The target was aq_532, an uncharacterized protein from Aquifex aeolicus. The site addressed by the antibody Fv lay almost entirely on helices near the target's N-terminal end. All structures and binding effects described here came from computation rather than measurement.

Target sequence: SDYLLRAESLFSQLKDANAKEETPYLYGKVKGYYEAIKLYAVEYKEDRIKTLFTLMSKNTKKAVRGAYTEREPLTELITFEPRVYFEEYCDGIMDECFYEKHYEKEKFIELVDYFSLKRRVEFLRNHEGKYCAPFDFGMAEALFNAVSLELMQEKPDEKVLIALREKLEPILVMAEEKLRYAMKKELPCYRNRLSEHIGYWKP

Starting Fv: VH: QVTLKESGPTLVKPTQTLTLTCTFSGFSLSTFGMGVAWIRQPPGKALEWLAHIYWDDEEDYYPALENRLTITKDTSKNQVVLTMTNMDPVDTATYYCARIEGYYDSSGPFDYWGQGTLVTVSS VL: EIVLTQSPDFQSVTPKEKVTITCRASRSIGTYIHWYQQKPDQYPKLLIKYASESISGVPSRFSGSGSGTDFTLTINSLEAEDAATYYCQQSYSWPYTFGQGTKVEIK

Predicted complex (target, then binder):
């Protein structure tokens, strides 16, 4: 409940800076973190709310400063890196050994199709998503970060993961469609930014 | 227990560069949300925020001084360093480092302060 | 930048009496105001955060209130050790700024 009053202040700062127009990627990212926070608020998880709010707050400051300086940087991408382990088994008749690859938290990774999500977000990030679909990409990136953070928990919450995935998917599809259209039509957002491709991964 | 301590020269000549080190314990700048700021106070005058740096390498500076200030961190040593170029007698002040507890809201207050170090700028 | 104006600049107050210090912001800053106490020759100490939130280890006689542009720090019953200069500070937007200070003395 306390987060609602604090969020009101952040959105007021964004409005004062005209961030929706001046820094649409960061504005979308702030909105995405807020949507994730609301999912956690239904069930209580103060630490997760506070963690996401920290990111929301930082991105708000970057949006406000970015509107003033006319610069909009890419901000954090949080990825879950599961441990990999192998189980060896051998066929005594054929004298052959085989290895079976496993991931920690494999059940949760599969539940949200995490590696696919990661690849799709990284594609947008590396191919002018910030310029061609700023709001949707920013929002998708924040929701993806929330998925990563949940997978990093000792005991990931399946209901939250499903809810995050359900909110993330349509936004990610929209961002992907906008980028695909821009690439096919060679819109200014894509065409004018080719020479700056390397610069978009700067912090 | 959180502590911070400023170290560096106490006397600097005009035009010289000041380098101050904040050494802290009881927290780490690798910890999500943490930041460290530098604030100064001229003798008998109000407090003035100079710069800060956060766990995620974000740094900000007071606009009028931004071309004279550099803030850096060494997380492994629990240190934050402030460099201020082209010192002038008007910069004579007590310089403090302070922690920003930015978990939950990155716009948090300065919750722990060092004892401060007086830097005098005179010929 | 946001200017914080404190009132009064100076107060001399009889022990056990109430002290009121105001801080006015040049624009609305929500509750993003923090109060510090600085005793002579000492570093500042945080008293109140976010306009009214208490700090562990700070005596309960200190309280804060306000939102928007007008904020108040109250000491309900002044003690001798409360003689100090008090500062408000905003963290609503960059650059962060302090009020000019209010000096409180024992009469």
């Amino acid at each position: 409940s306390d987060y609602l009053l604090r969020a009101e202040s952040l959105f007021s700062q964004l409005k004062d800076a005209n961030a929706k127009e001046e820094t649409p990627y960061l504005y979308g990212k702030v909105k995405g973190y807020y949507e994730a926070i609301k999912l956690y608020a239904v069930e209580y998880k103060e630490d997760r709310i506070k963690t996401l709010f920290t990111l929301m707050s930082k991105n708000t400051k970057k949006a406000v400063r970015g509107a003033y300086t006319e610069r909009e940087p890419l901000t954090e991408l949080i990825t879950f890196e599961p441990r990999v382990y192998f189980e060896e088994y051998c066929d005594g008749i054929m004298d052959e050994c085989f290895y079976e690859k496993h991931y920690e938290k494999e059940k949760f990774i599969e539940l949200v199709d995490y590696f696919s999500l990661k690849r799709r977000v990284e594609f947008l990030r590396n191919h002018e998503g910030k310029y061609c679909a700023p709001f949707d990409f920013g929002m998708a990136e924040a929701l993806f970060n929330a998925v990563s953070l949940e997978l990093m928990q000792e005991k990931p919450d399946e209901k939250v993961l499903i809810a995050l995935r359900e909110k993330l998917e349509p936004i990610l599809v929209m961002a992907e469609e906008k980028l695909r259209y821009a690439m096919k039509k060679e819109l200014p957002c894509y065409r004018n930014r080719l020479s700056e491709h390397i610069g978009y991964w700067k912090p | 227990q959180v502590t911070l301590k400023e170290s560096g020269p106490t006397l600097v000549k005009p035009t010289q560069t000041l380098t101050l080190t904040c050494t802290f314990s009881g927290f780490s700048l690798s910890t999500f949300g943490m930041g460290v700021a530098w604030i100064r106070q001229p003798p008998g005058k109000a407090l003035e925020w100079l710069a800060h740096i956060y766990w995620d390498d974000e740094e900000d500076y007071y606009p009028a001084l931004e071309n004279r200030l550099t803030i850096t961190k060494d997380t492994s040593k629990n240190q934050v360093v402030l460099t201020m170029t082209n010192m002038d007698p008007v910069d004579t002040a007590t310089y403090y480092c302070a922690r920003i507890e930015g978990y939950y809201d990155s716009s948090g207050p300065f919750d722990y302060w060092g004892q401060g170090t007086l830097v005098t700028v005179s010929s | 930048e946001i200017v914080l104006t404190q009132s009064p600049d100076f107060q001399s107050v009889t022990p056990k009496e109430k002290v009121t210090i105001t801080c006015r912001a040049s624009r609305s800053i929500g509750t993003y105001i923090h109060w510090y106490q600085q005793k002579p020759d000492q570093y500042p100490k945080l008293l109140i955060k976010y306009a009214s939130e208490s700090i562990s280890g700070v005596p309960s006689r200190f309280s804060g209130s306000g939102s928007g542009t007008d904020f108040t720090l109250t000491i309900n019953s002044l003690e001798a050790e409360d003689a100090a200069t008090y500062y408000c500070q905003q963290s609503y937007s960059w650059p962060y700024t302090f009020g000019q200070g209010t000096k409180v003395e024992i009469k």

Residues were numbered sequentially along each chain, and each design was compared with the parent sequence, the best one up to that point.

The first design combined VH S106T with VL R27Q and S93Y, and its predicted affinity was far lower. VH Thr106 kept the hydrogen bonds to target Ser57 but no longer rested against target Lys58, and VH Trp55 lost its packing. VL Gln27 gave up the salt bridge to target Asp16, while VL Tyr93 reached target Val64 and Tyr68. No single change could be blamed.

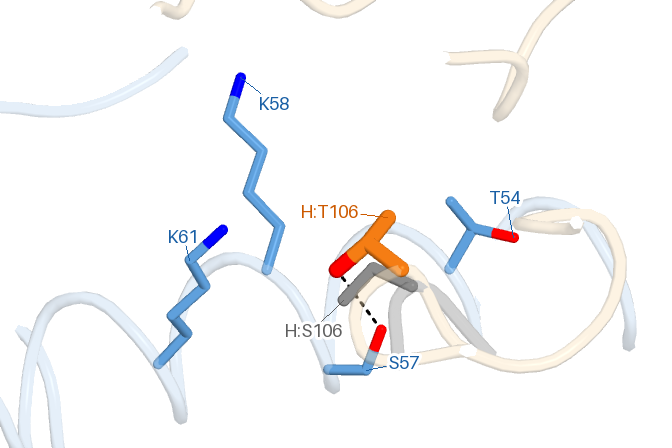
VH S106T beside target Thr54, Ser57, Lys58 and Lys61, with the old side chain gray, the new one orange and target residues blue. Dashes in these pictures mark polar contacts in a single prediction; the description keeps to bonds found in a majority of the models.

With VH S107T and VL R27Q, the modelled interaction became much weaker. In the parent sequence, VH Ser107 only grazed target Ser57 and Lys61. The variant gave no reliable bound structure, so its contacts could not explain the loss.

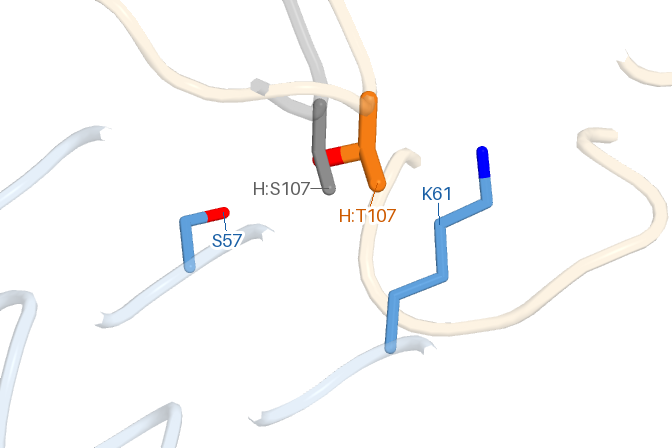
VH S107T with target Ser57 and Lys61.

VH S107M alone also came out far behind in the prediction, again without a dependable pose. A long nonpolar side chain may have been ill suited to the polar surroundings of target Ser57 and Lys61.

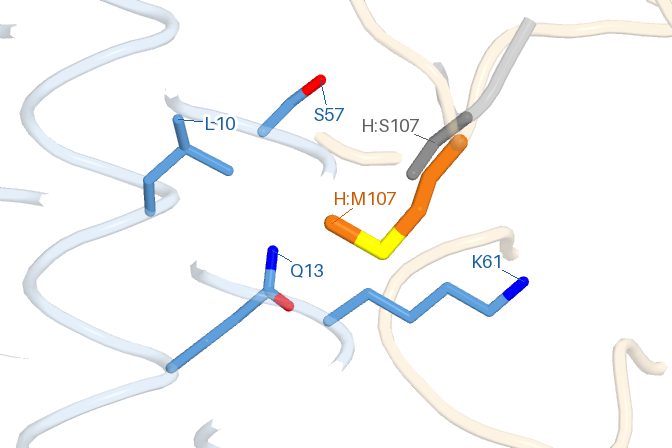
VH S107M among target Leu10, Gln13, Ser57 and Lys61.

For VH E58D and S107Q with VL R27Q, predicted affinity was probably lower. VH Gln107 formed a hydrogen bond to target Gln13, and the shorter acid at VH 58 switched its salt bridge from target Lys58 to Lys61. Against this, VL Gln27 lost the charge pairing with target Asp16, and VH Tyr104 lost its hydrogen bond to target Asp2.

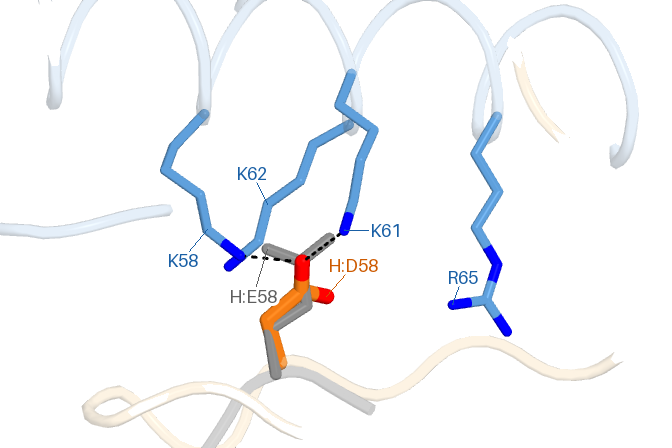
VH E58D with target Lys58, Lys61, Lys62 and Arg65.

Combining VH E58D with VL R27Q and S93T left predicted affinity essentially unchanged. VH Asp58 reproduced the glutamate's contacts with target Lys58 and Lys62, and VL Thr93 only brushed target Val64. The salt bridge to target Asp16 was again absent, suggesting that its loss alone did not account for the earlier large declines.

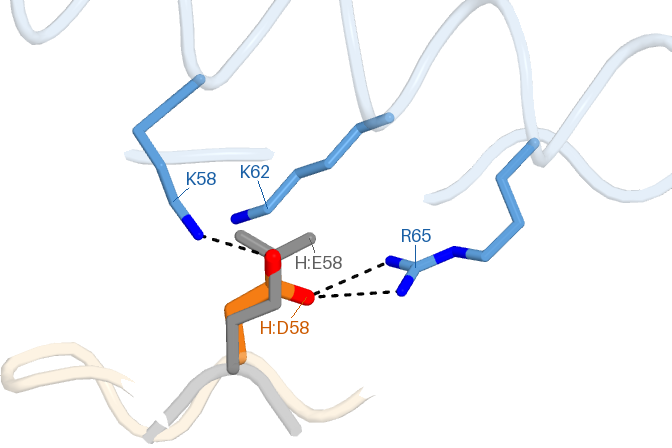
VH E58D near target Lys58, Lys62 and Arg65.

A design carrying VH E58D and S107Q with VL S93Y was predicted to bind more tightly and became the parent sequence. VH Asp58 now paired with target Lys61 as well as Lys58. VH Gln107 hydrogen-bonded to target Gln13 and lay against target Lys61; its amide offered reach that serine lacked and polarity that methionine lacked. VL Tyr93 added nonpolar contact with target Val64. These gains apparently outweighed losses that included the salt bridge from VH Asp105 to target Arg6.

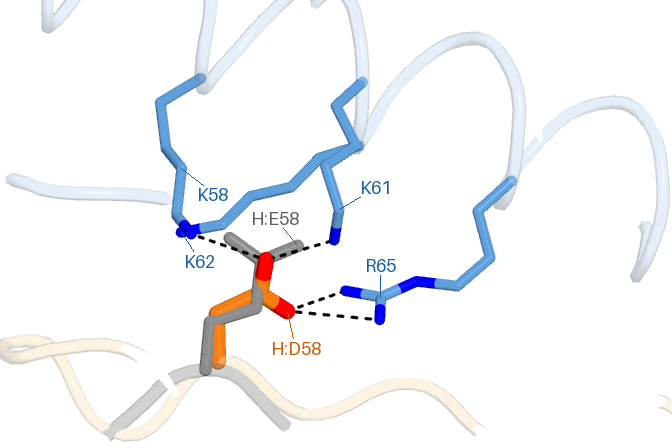
VH E58D beside target Lys58, Lys61, Lys62 and Arg65.

The framework change VH E66K made no appreciable difference to the prediction. Neither the glutamate nor the lysine held a steady contact with the target, which probably explained why the charge reversal was tolerated.

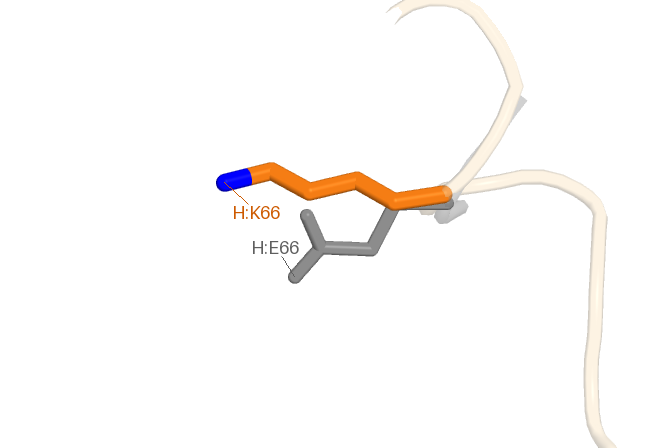
VH E66K, with no target residue near enough to draw.

VH D60W, Y103D and S106Y together came out level with the parent sequence in the prediction. VH Trp60 replaced salt bridges to target Lys61 and Arg65 with packing, whereas VH Asp103 traded hydrogen bonds to target Asp47 for salt bridges to target Arg6 and Lys50. VH Tyr106 kept only the backbone hydrogen bond to target Ser57 but extended its packing to target Lys61. Gains and losses may have cancelled.

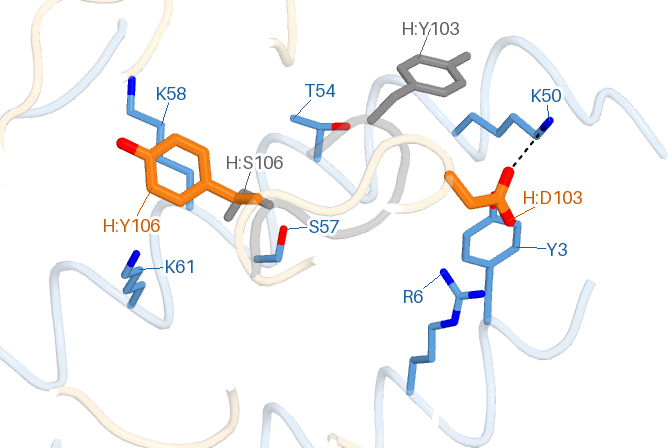
VH Y103D and S106Y, with the old binder overlaid on the new pose, near target Tyr3, Arg6, Lys50, Ser57, Lys58 and Lys61.

When the reversions VH Q107S and VL Y93S accompanied VL R27Q, predicted affinity decreased. VH Ser107 hydrogen-bonded to target Lys61 instead of Gln13, while VL 93 and 27 lost their packing against target Val64 and Asp16, respectively. VH Asp58 and Asp60 also lost their salt bridges to target Lys61. This was consistent with a contribution from VH Gln107 or VL Tyr93, without isolating either.

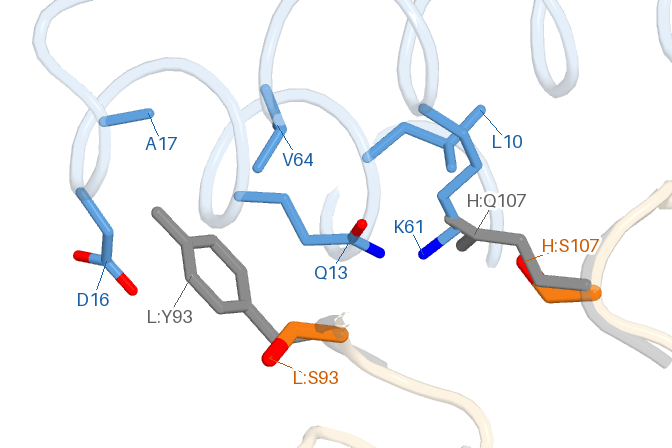
VL Y93S and VH Q107S with target Leu10, Gln13, Asp16, Ala17, Lys61 and Val64.

Pairing VH S106A with VL W94L left the modelled interaction about as strong as before. VH Ala106 retained the backbone hydrogen bond to target Ser57 and the contact with target Lys58, suggesting that the serine hydroxyl was dispensable. VL Leu94 lay against target Lys61, whereas the tryptophan had met target Tyr68.

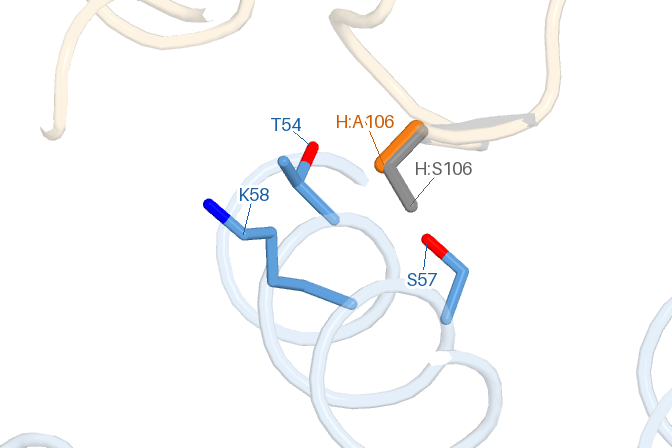
VH S106A beside target Thr54, Ser57 and Lys58.

With VH G102A and S106A, predicted affinity increased, and both changes were carried forward. VH Ala106 exchanged the hydroxyl's hydrogen bonding for packing against target Ser57. VH Trp55 regained contact with target Thr54, and VH Asp105 its salt bridge to target Arg6. VH Ala102, like the glycine, scarcely reached target Thr54, so any benefit from it may have come from stiffening CDR-H3.

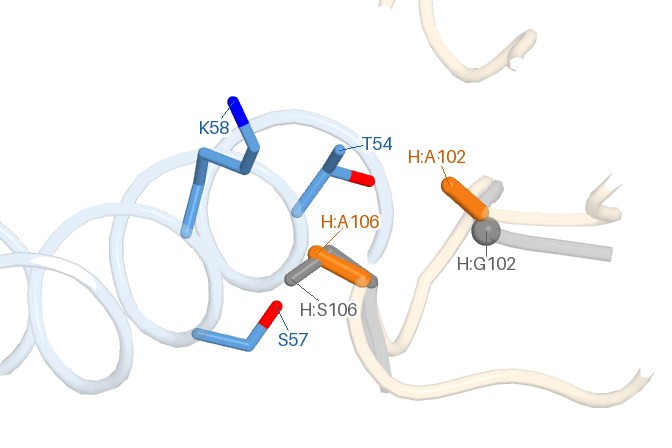
VH S106A and G102A with target Thr54, Ser57 and Lys58.

The design with VH A106T and VL R27Q was predicted to bind far more weakly. VH Thr106 added a hydrogen bond to target Ser57, but VH Tyr54 and Trp55 came away from target Lys58, and VH Asp56 lost its salt bridge to target Lys62. VL Gln27 lost contact with target Asp16. As R27Q had been tolerated before, the branched threonine was the likelier cause, perhaps by disturbing CDR-H2 packing.

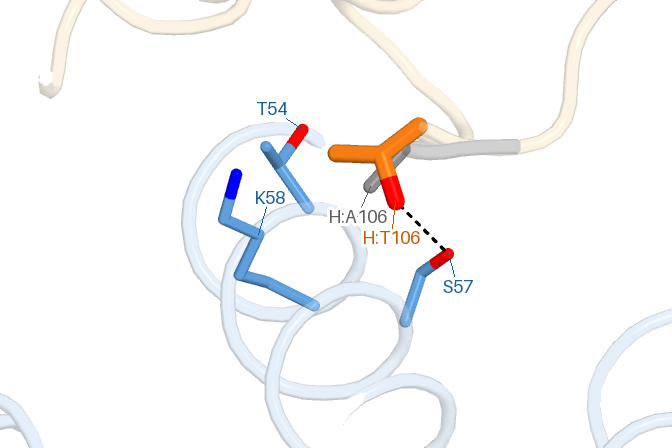
VH A106T near target Thr54, Ser57 and Lys58.

VH H52D with VL R27Q and I55T came out ahead in the prediction and became the parent sequence. Where the histidine had hardly touched target Lys61, VH Asp52 formed a salt bridge, and VH Tyr54 regained a hydrogen bond to the same lysine. VL 55 made no steady contact before or after, and VL Gln27 gave up the salt bridge to target Asp16. The new acid was therefore the most plausible source of the gain, although it was not tested alone.

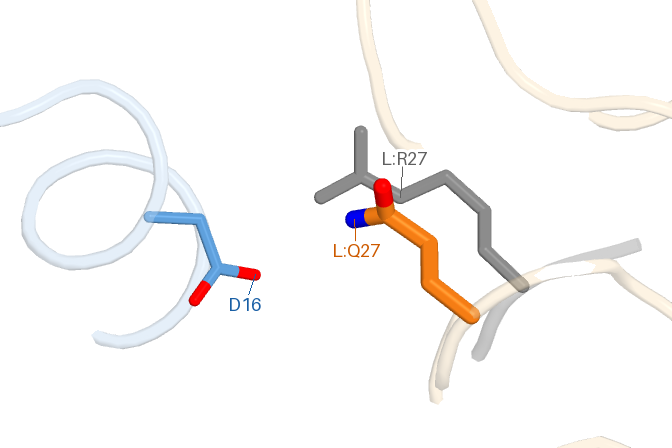
VL R27Q with target Asp16.

After the single change VH A106K, predicted affinity was far lower. The alanine had fitted against target Ser57 and Lys58, but the lysine variant could not be placed with confidence. Repulsion from target Lys58 and Lys61 was a more plausible cause than bulk alone, since tyrosine had been accommodated here in another combination.

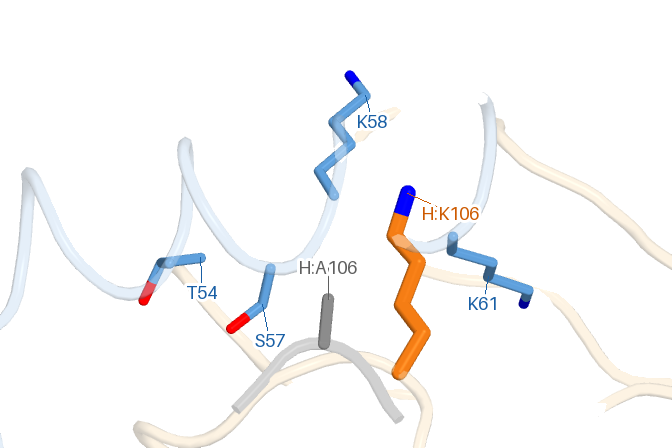
VH A106K among target Thr54, Ser57, Lys58 and Lys61.

The best design overall carried VH H52D, E58D, G102A, S106A and S107Q, with VL R27Q, I55T and S93Y. Its predicted affinity was far higher than that of the starting Fv, and its interface was modelled with confidence.

Final Fv: VH: QVTLKESGPTLVKPTQTLTLTCTFSGFSLSTFGMGVAWIRQPPGKALEWLADIYWDDDEDYYPALENRLTITKDTSKNQVVLTMTNMDPVDTATYYCARIEAYYDAQGPFDYWGQGTLVTVSS VL: EIVLTQSPDFQSVTPKEKVTITCRASQSIGTYIHWYQQKPDQYPKLLIKYASESTSGVPSRFSGSGSGTDFTLTINSLEAEDAATYYCQQSYYWPYTFGQGTKVEIK

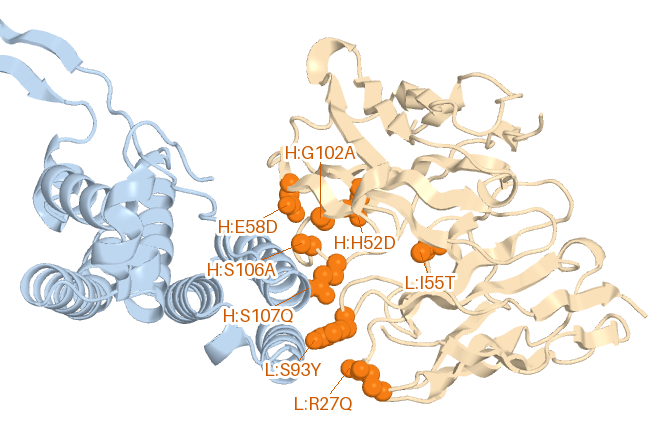
The final complex, with the target pale blue, the binder pale orange and side chains that differ from the start as orange spheres.

Overall, the predictions favored acids facing the target's basic patch: aspartates at VH 52, 56, 58 and 60 engaged target Lys58, Lys61, Lys62 and Arg65, while VH Asp105 paired with target Arg6. Aromatic side chains supplied much of the packing, notably VH Phe32, Tyr54, Trp55 and Tyr104 and VL Tyr92, Tyr93 and Trp94. In combination, the favored CDR-H3 residues were alanines at VH 102 and 106 and a glutamine at VH 107 reaching target Gln13. The salt bridge from VL 27 appeared expendable. The predictions disfavored lysine at VH 106 and methionine at VH 107, and probably threonine at either position, although it was only tried alongside other changes.